A methionine lies exposed on a helix of this globin from the whelk Buccinum undatum, offering a flexible, greasy side chain amid glycines and alanines that leave the surface open to a close approach. The binder is an 83-residue helical miniprotein. Every structure and every effect on binding described here comes from computational prediction, not from measurement.

Target sequence: ALTEPQKTALKDSWKLLAGDGKTMMKSGALLFGLLFKSHPDTKKHFKHFDDATFATMDTGVGKAHGMAVFTGLGAFVSSIDDDACVNGLAKKLSRNHTARGITADDFKLLQGVFKTFLDEATGKKATNEHKAAWDALLTMLIKAHS

Starting binder sequence: MSEEEIEKLVRNLQELVEENLKEMDQLSDEEAEKLAEIMLEILEDILFNNLDDDEAERILEAFEEQIERHLRRVIRRNRRARR

Structure prediction before any mutation:
Amino acid sequence: ALTEPQKTALKDSWKLLAGDGKTMMKSGALLFGLLFKSHPDTKKHFKHFDDATFATMDTGVGKAHGMAVFTGLGAFVSSIDDDACVNGLAKKLSRNHTARGITADDFKLLQGVFKTFLDEATGKKATNEHKAAWDALLTMLIKAHS
Amino acid sequence: MSEEEIEKLVRNLQELVEENLKEMDQLSDEEAEKLAEIMLEILEDILFNNLDDDEAERILEAFEEQIERHLRRVIRRNRRARR
């Protein structure tokens, strides 16, 4: 479970990452760009992506996937004060990803690039508290996929 | 989800759809059909993961109508260009 300061940091940083749909699509493109560059093996989970999508995430398909991921993260942020709701969301997410062959190890790879993503998405305005909060959320999601 | 949160979600999805429809304008019939299918699958996933089934279905139907109308327009334009 996240601490109260971590919950506050999630809500504060969310405004920077996903204030509107265009920002959500940009954040998605940045996050998955870092993931695919650092961990190309993760591409195996995205069978509908063509080479252009893997290269930029700036195609319609890439933008849609980025939106899907950040909408899902937004649900966690909006529910973060309700532990039962957060746990339910995490279980639902785990069931959906397990059906697609996505594992806890894949989420560890995403966690591994997330601090770099935060610095780039916020223009280096993300604080250590922001990074710790997102790391804690991703740790919870990793456990839900175990 | 509050009514305000749902309205924000729909606004964000509308922006996504508009960006995808701009891309669709530059595609062949087959490519446009594939993009539309993938978009609807992703929209369905987003809506049903975040909203009650009734609300998700109603919103999805509106986006389906918008996307399918645009797809028909693209296919019609492409057929005219092939002559």
């Amino acid at each position: 479970a996240l601490t109260e300061p971590q919950k506050t940091a999630l809500k504060d940083s969310w405004k920077l990452l996903a204030g509107d749909g265009k920002t959500m699509m940009k954040s998605g493109a940045l996050l998955f760009g870092l993931l695919f560059k650092s961990h190309p093996d993760t591409k195996k989970h995205f069978k509908h992506f063509d080479d252009a999508t893997f290269a930029t995430m700036d195609t319609g398909v890439g933008k849609a996937h980025g939106m899907a991921v950040f909408t899902g993260l937004g649900a966690f942020v909006s529910s973060i004060d309700d532990d039962a709701c957060v746990n339910g969301l995490a279980k639902k997410l785990s069931r959906n990803h397990t059906a697609r062959g996505i594992t806890a190890d894949d989420f560890k790879l995403l966690q591994g690039v997330f601090k770099t993503f935060l610095d780039e998405a916020t223009g280096k305005k993300a604080t250590n508290e922001h990074k710790a909060a997102w790391d804690a959320l991703l740790t919870m999601l990793i456990k839900a996929h175990s | 989800m509050s009514e305000e949160e749902i309205e924000k979600l729909v606004r964000n999805l509308q922006e996504l759809v508009e960006e995808n429809l701009k891309e669709m304008d530059q595609l062949s019939d087959e490519e446009a059909e594939k993009l539309a299918e993938i978009m609807l699958e992703i929209l369905e996933d987003i809506l049903f993961n975040n909203l009650d089934d009734d609300e998700a279905e109603r919103i999805l139907e509106a986006f389906e109508e918008q996307i399918e109308r645009h797809l028909r327009r693209v296919i019609r334009r492409n057929r005219r260009a092939r002559r």

That methionine is the target's M67. Binder residues N12 and L16, on helix 1, and I46, on helix 2, gather around it, while polar groups reach for the target's backbone at G21 and G60. Each trial modifies the best design so far, called the parent sequence, and is compared with it. Substituted positions always belong to the binder.

Trial 1 changes M to V at position 39, and the modelled interface improves greatly. On helix 2, M39 has no steady contact with the target, and V39 only grazes the target's G60. The contacts do not explain so large a gain, though a compact side chain may let the helix settle more easily. V39 is carried forward.

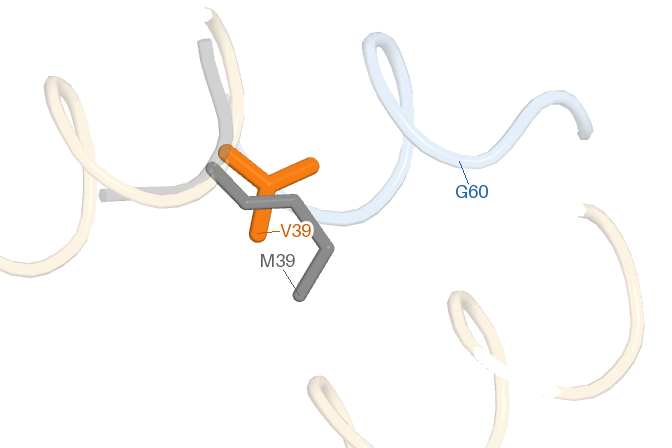
M to V at position 39 near G60, with the old side chain gray, the new one orange and target residues blue. Only one of the repeated predictions is pictured each time, with dashes for its possible hydrogen bonds; some don't hold up in repeat predictions, and the text doesn't count them.

Trial 2 combines K to P at position 8, N to L at 12, E to K at 41 and N to D at 49, and is predicted to impair binding severely. No reliable pose emerges. In the parent, K8 and N12 hydrogen-bond to the target's backbone at G19 and G21. Neither replacement side chain can do so, and proline may also distort helix 1, but the substitutions cannot be judged separately.

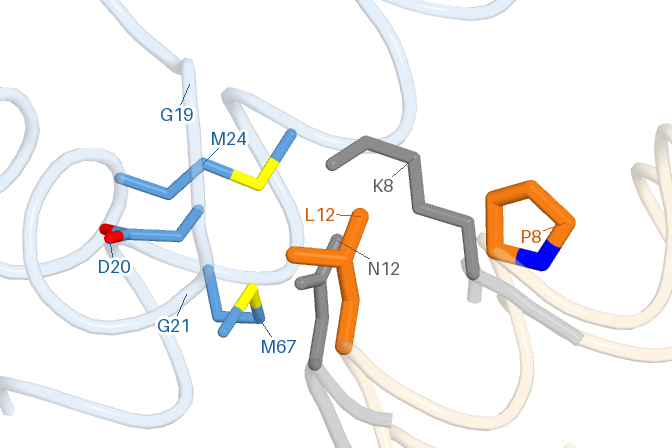
N to L at 12 and K to P at 8, with target G19, G21, M24 and M67.

Trial 3 makes E to R at position 15, E to M at 19, E to D at 41 and I to L at 46. The set is expected to hurt badly, and the binder cannot be placed with confidence. The parent's E19 forms salt bridges with the target's K22 and K63. Removing that charge and putting arginine nearby plausibly suits these lysines poorly.

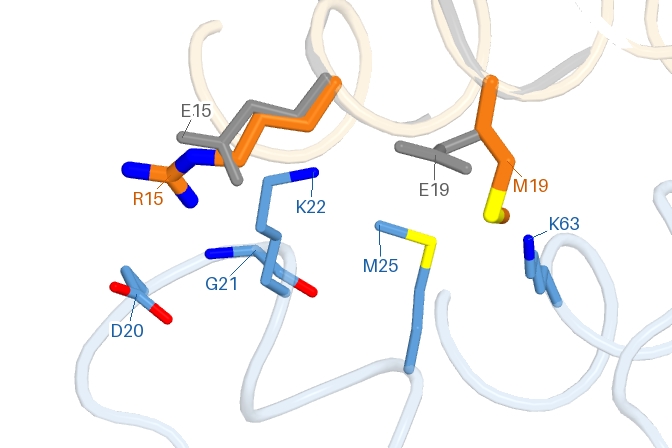
E to M at 19 and E to R at 15, laid onto the parent's pose beside target D20, K22, M25 and K63.

In trial 4, with E to Y at position 15 and E to Q at 23, the modelled interface deteriorates sharply, leaving the pose uncertain. Although it lies near the like-charged target D20, E15 hydrogen-bonds to the backbone of G21 and K22. A carboxylate suits exposed backbone amides, and a bulky ring may be unable to replace it.

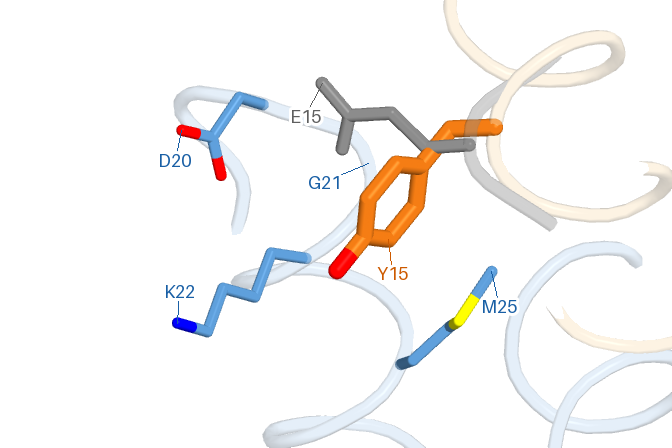
E to Y at 15, with target D20, G21, K22 and M25.

Trial 5 pairs E to Q at position 23 with I to S at 38 and is predicted to be strongly deleterious. Q23 preserves the contacts with target T59 and G60 and adds a backbone hydrogen bond to D58. On helix 2, I38 rests against target H48 and V61, whereas the small S38 merely brushes V61. Lost packing is the likelier cause, though the lost charge could contribute.

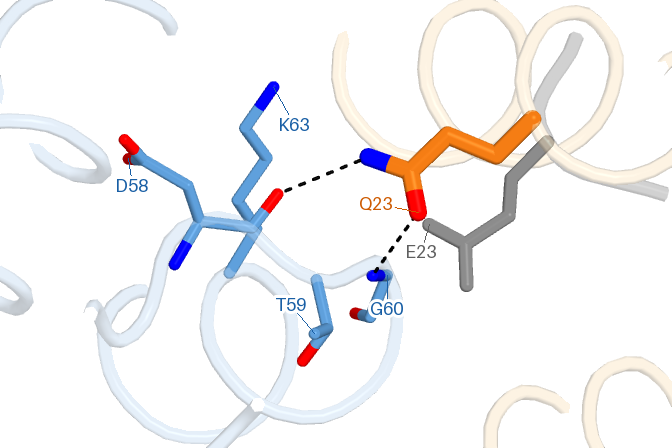
E to Q at 23, with target D58, T59, G60 and K63.

Trial 6 introduces N to D at position 49 and N to H at 50, which together are predicted to stabilize the complex. At the end of helix 2, D49 keeps the hydrogen bond to target N96, trades contact with K92 for L93, and gains a salt bridge to R100. H50 lies against target T71, which N50 hardly reaches, and binder D45 now meets R100. Charge pairing and fuller packing may both help, and both substitutions are kept.

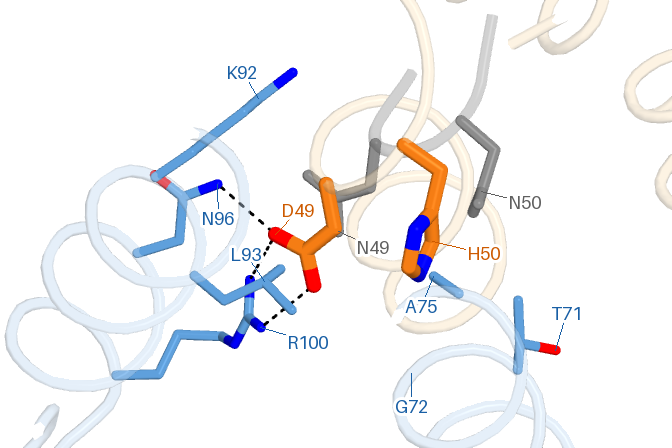
N to D at 49 and N to H at 50, with target T71, K92, L93, N96 and R100.

Trial 7, E to D at position 23 alone, is expected to hurt. The shorter acid still hydrogen-bonds to the target's G60 backbone and gains a salt bridge with K63, but it leaves T59, and binder E19 stops packing on K63. Glutamate's extra reach appears to be worth more here than a new charge pair.

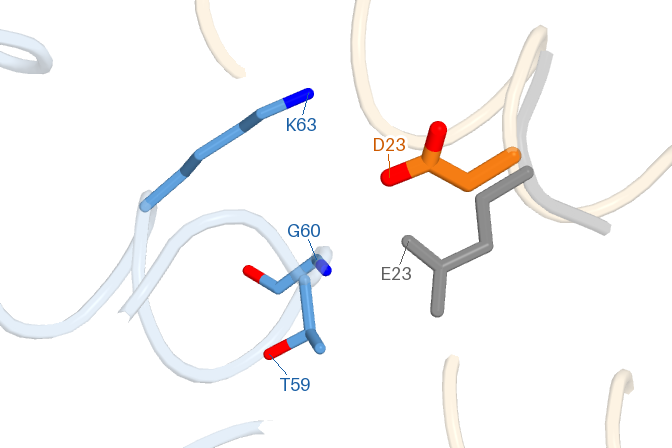
E to D at 23, with target T59, G60 and K63.

Trial 8 brings E to W at position 15, L to M at 16, I to L at 42 and I to V at 46, and is predicted to destabilize the complex greatly. W15 packs on the target's D20, G21 and M67, but the backbone hydrogen bonds from binder positions 8, 12 and 15 disappear. M16 lets go of target M25 and K63, and V46 of M67 and T71. Added contacts, such as L42 against target H65 and A68, apparently cannot compensate.

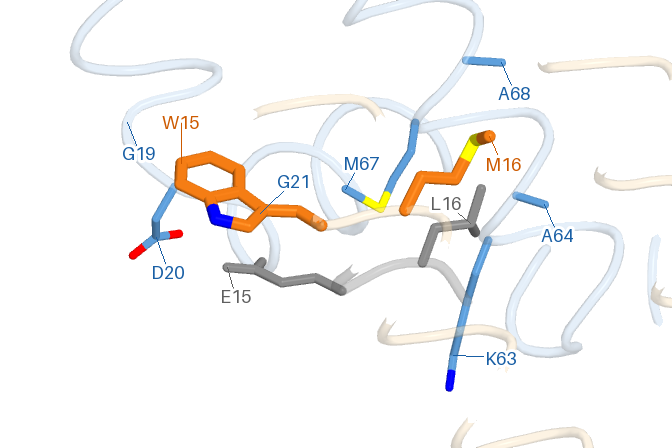
L to M at 16 and E to W at 15, with target D20, G21, A64, M67 and A68.

Trial 9 tests I to W at position 46 with D to G at 49, and the modelled interface deteriorates drastically. No dependable pose is found. Tryptophan may be too large for the place I46 occupies against target M67, A68 and T71, while glycine has no side chain to offer N96 or R100.

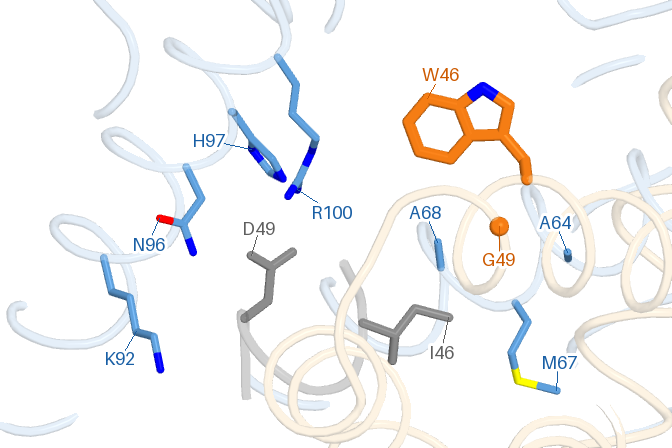
I to W at 46 and D to G at 49, laid onto the parent's pose beside target M67, A68, N96 and R100.

In trial 10, L to I at position 35 and I to H at 46 are predicted to impair binding heavily, and the binder's placement is unresolved. The parent's L35 lies on the target's G60. Isoleucine is a modest change there, so suspicion falls more on the polar histidine ring facing the largely nonpolar patch around M67.

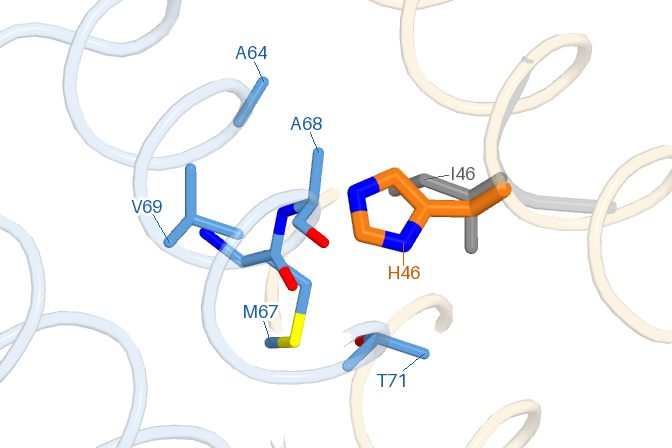
I to H at 46, laid onto the parent's pose beside target A64, M67, A68 and T71.

Trial 11 changes E to R at position 5 and N to G at 20, and is predicted to be about neutral. R5 settles against the target's S78, while binder G20 gives up the asparagine's packing and hydrogen bond at target G60. Either that bond matters little or gains elsewhere offset it. The parent sequence stays.

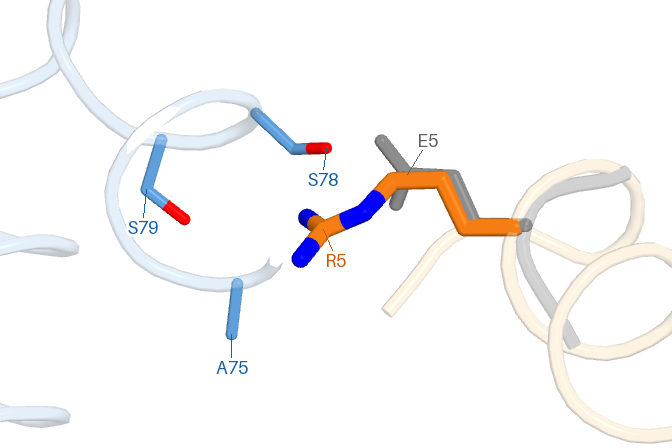
E to R at 5, with target A75, S78 and S79.

Trial 12 makes K to T at position 8, E to Y at 15, I to L at 46 and F to L at 48, and is expected to hurt considerably. The pose shifts. T8 and Y15 lack the hydrogen bonds to the target's G19, G21 and K22, and binder E19 loses its salt bridge to K22. L46 retains only target A68, suggesting that shape matters here as well as hydrophobicity.

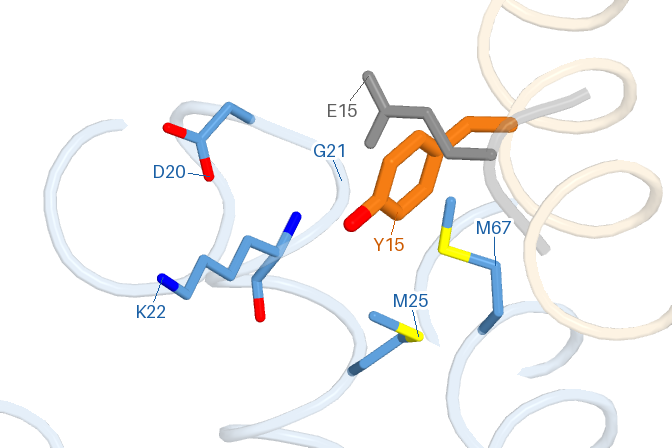
E to Y at 15, with target D20, G21, K22 and M25.

Trial 13, E to T at position 15 with L to E at 16, is predicted to be highly deleterious and yields no trustworthy pose. The parent's L16 nestles among target M25, K63, A64 and M67, where burying a charge would probably be costly. Threonine may also be too short to reach the backbone that E15 binds.

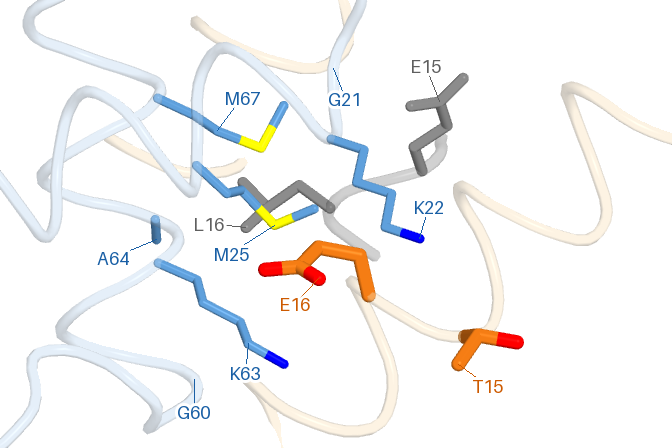
L to E at 16 and E to T at 15, with target G21, M25, K63, A64 and M67.

Trial 14 combines E to V at position 19, E to Y at 23, F to I at 48 and D to Y at 49. These are predicted to destabilize the complex severely, and no clear docking arrangement remains. The acids that serve the target's K22, K63, G60 and R100 vanish together, which may weaken both ends of the interface.

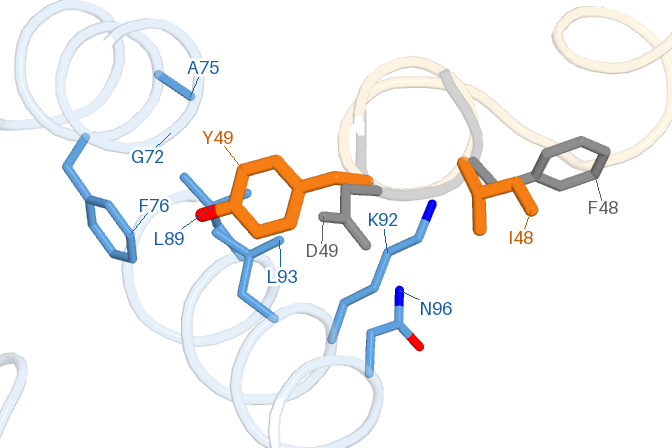
D to Y at 49 and F to I at 48, laid onto the parent's pose beside target A75, K92, L93 and N96.

With trial 15, N to V at position 20, L to T at 35, E to K at 44 and D to E at 53, the modelled interface improves. V20 packs on the target's G60 without a hydrogen bond, T35 leaves G60 and just skims V61, and positions 44 and 53 make no steady target contact. Binder V39 now rests on target V61 and A64. This snugger fit may outweigh contacts lost at K63, K92 and L93, although no single substitution can be credited. All four join the parent sequence.

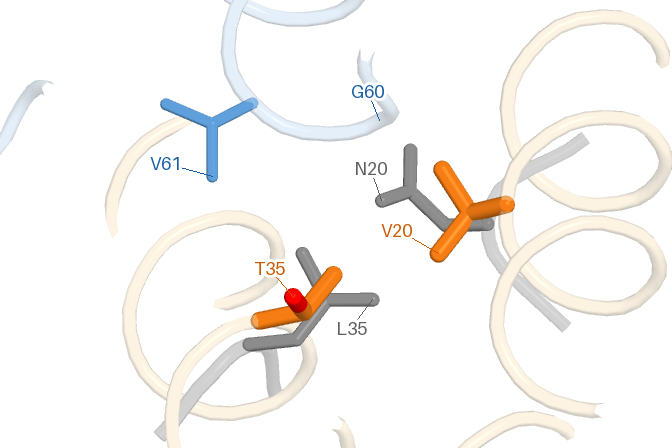
N to V at 20 and L to T at 35, with target G60 and V61.

Trial 16 makes K to D at position 8, E to Q at 19, V to Q at 39 and D to A at 45, and is predicted to impair binding substantially. D8 loses the target's G19, A45 loses a faint touch on R100, and Q19 reduces the K63 salt bridge to a hydrogen bond. Q39 bonds to the G60 backbone but abandons V61 and A64. Like methionine, it may be too long for this spot.

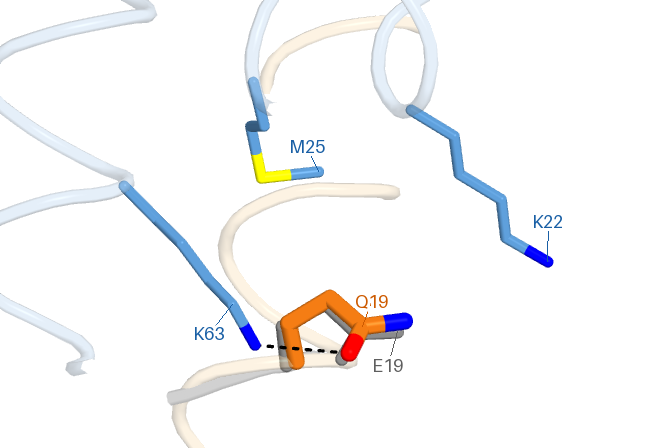
E to Q at 19, with target K22, M25 and K63.

Trial 17 pairs K to R at position 8 with I to T at 38 and is expected to make little difference. R8 drops the hydrogen bond to the target's G19, so that bond seems dispensable. T38, branched like isoleucine, maintains the packing on target H48 and V61 that serine gives up. Neither substitution is kept.

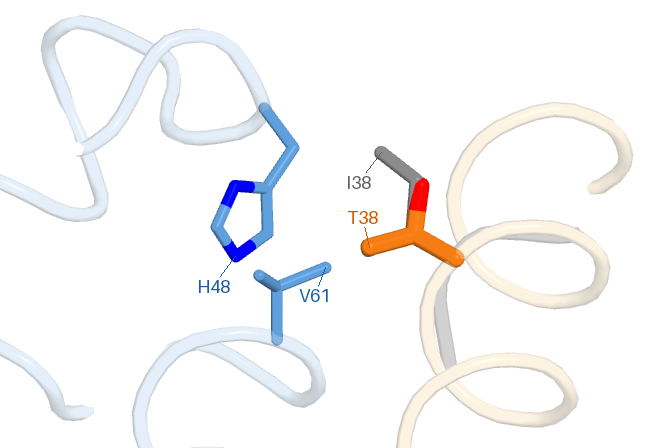
I to T at 38, with target H48 and V61.

The best design overall is that of trial 15, carrying V20, T35, V39, K44, D49, H50 and E53. It is predicted to bind far better than the start, with a confidently modelled interface.

Final binder sequence: MSEEEIEKLVRNLQELVEEVLKEMDQLSDEEAEKTAEIVLEILKDILFDHLDEDEAERILEAFEEQIERHLRRVIRRNRRARR

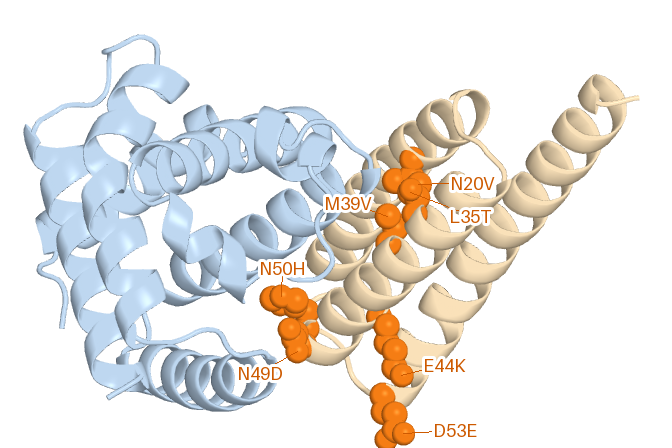
The final complex, with the target pale blue, the binder pale orange and side chains that differ from the start as orange spheres.

For this target, the predictions favor a closely fitted aliphatic center: binder L16 and I46 around target M67, I42 and a compact V39 against A64, and a branched residue at 38 against H48 and V61. Around it, they favor N12 and E15 bonding to the target's backbone at G21 and K22, E19 facing K63, a full-length glutamate at 23 spanning T59 and G60, and D49 with H50 meeting N96, R100 and T71. Binder positions 5, 8 and 20 appear more forgiving. The modelled results argue against rings at 15 or 46, charge at 16, long side chains at 39, shortening at 23 and stripping away the acids that face the target's basic residues. Only the preferences at 23 and 39 rest on single substitutions; the others are inferred from contacts and combined changes.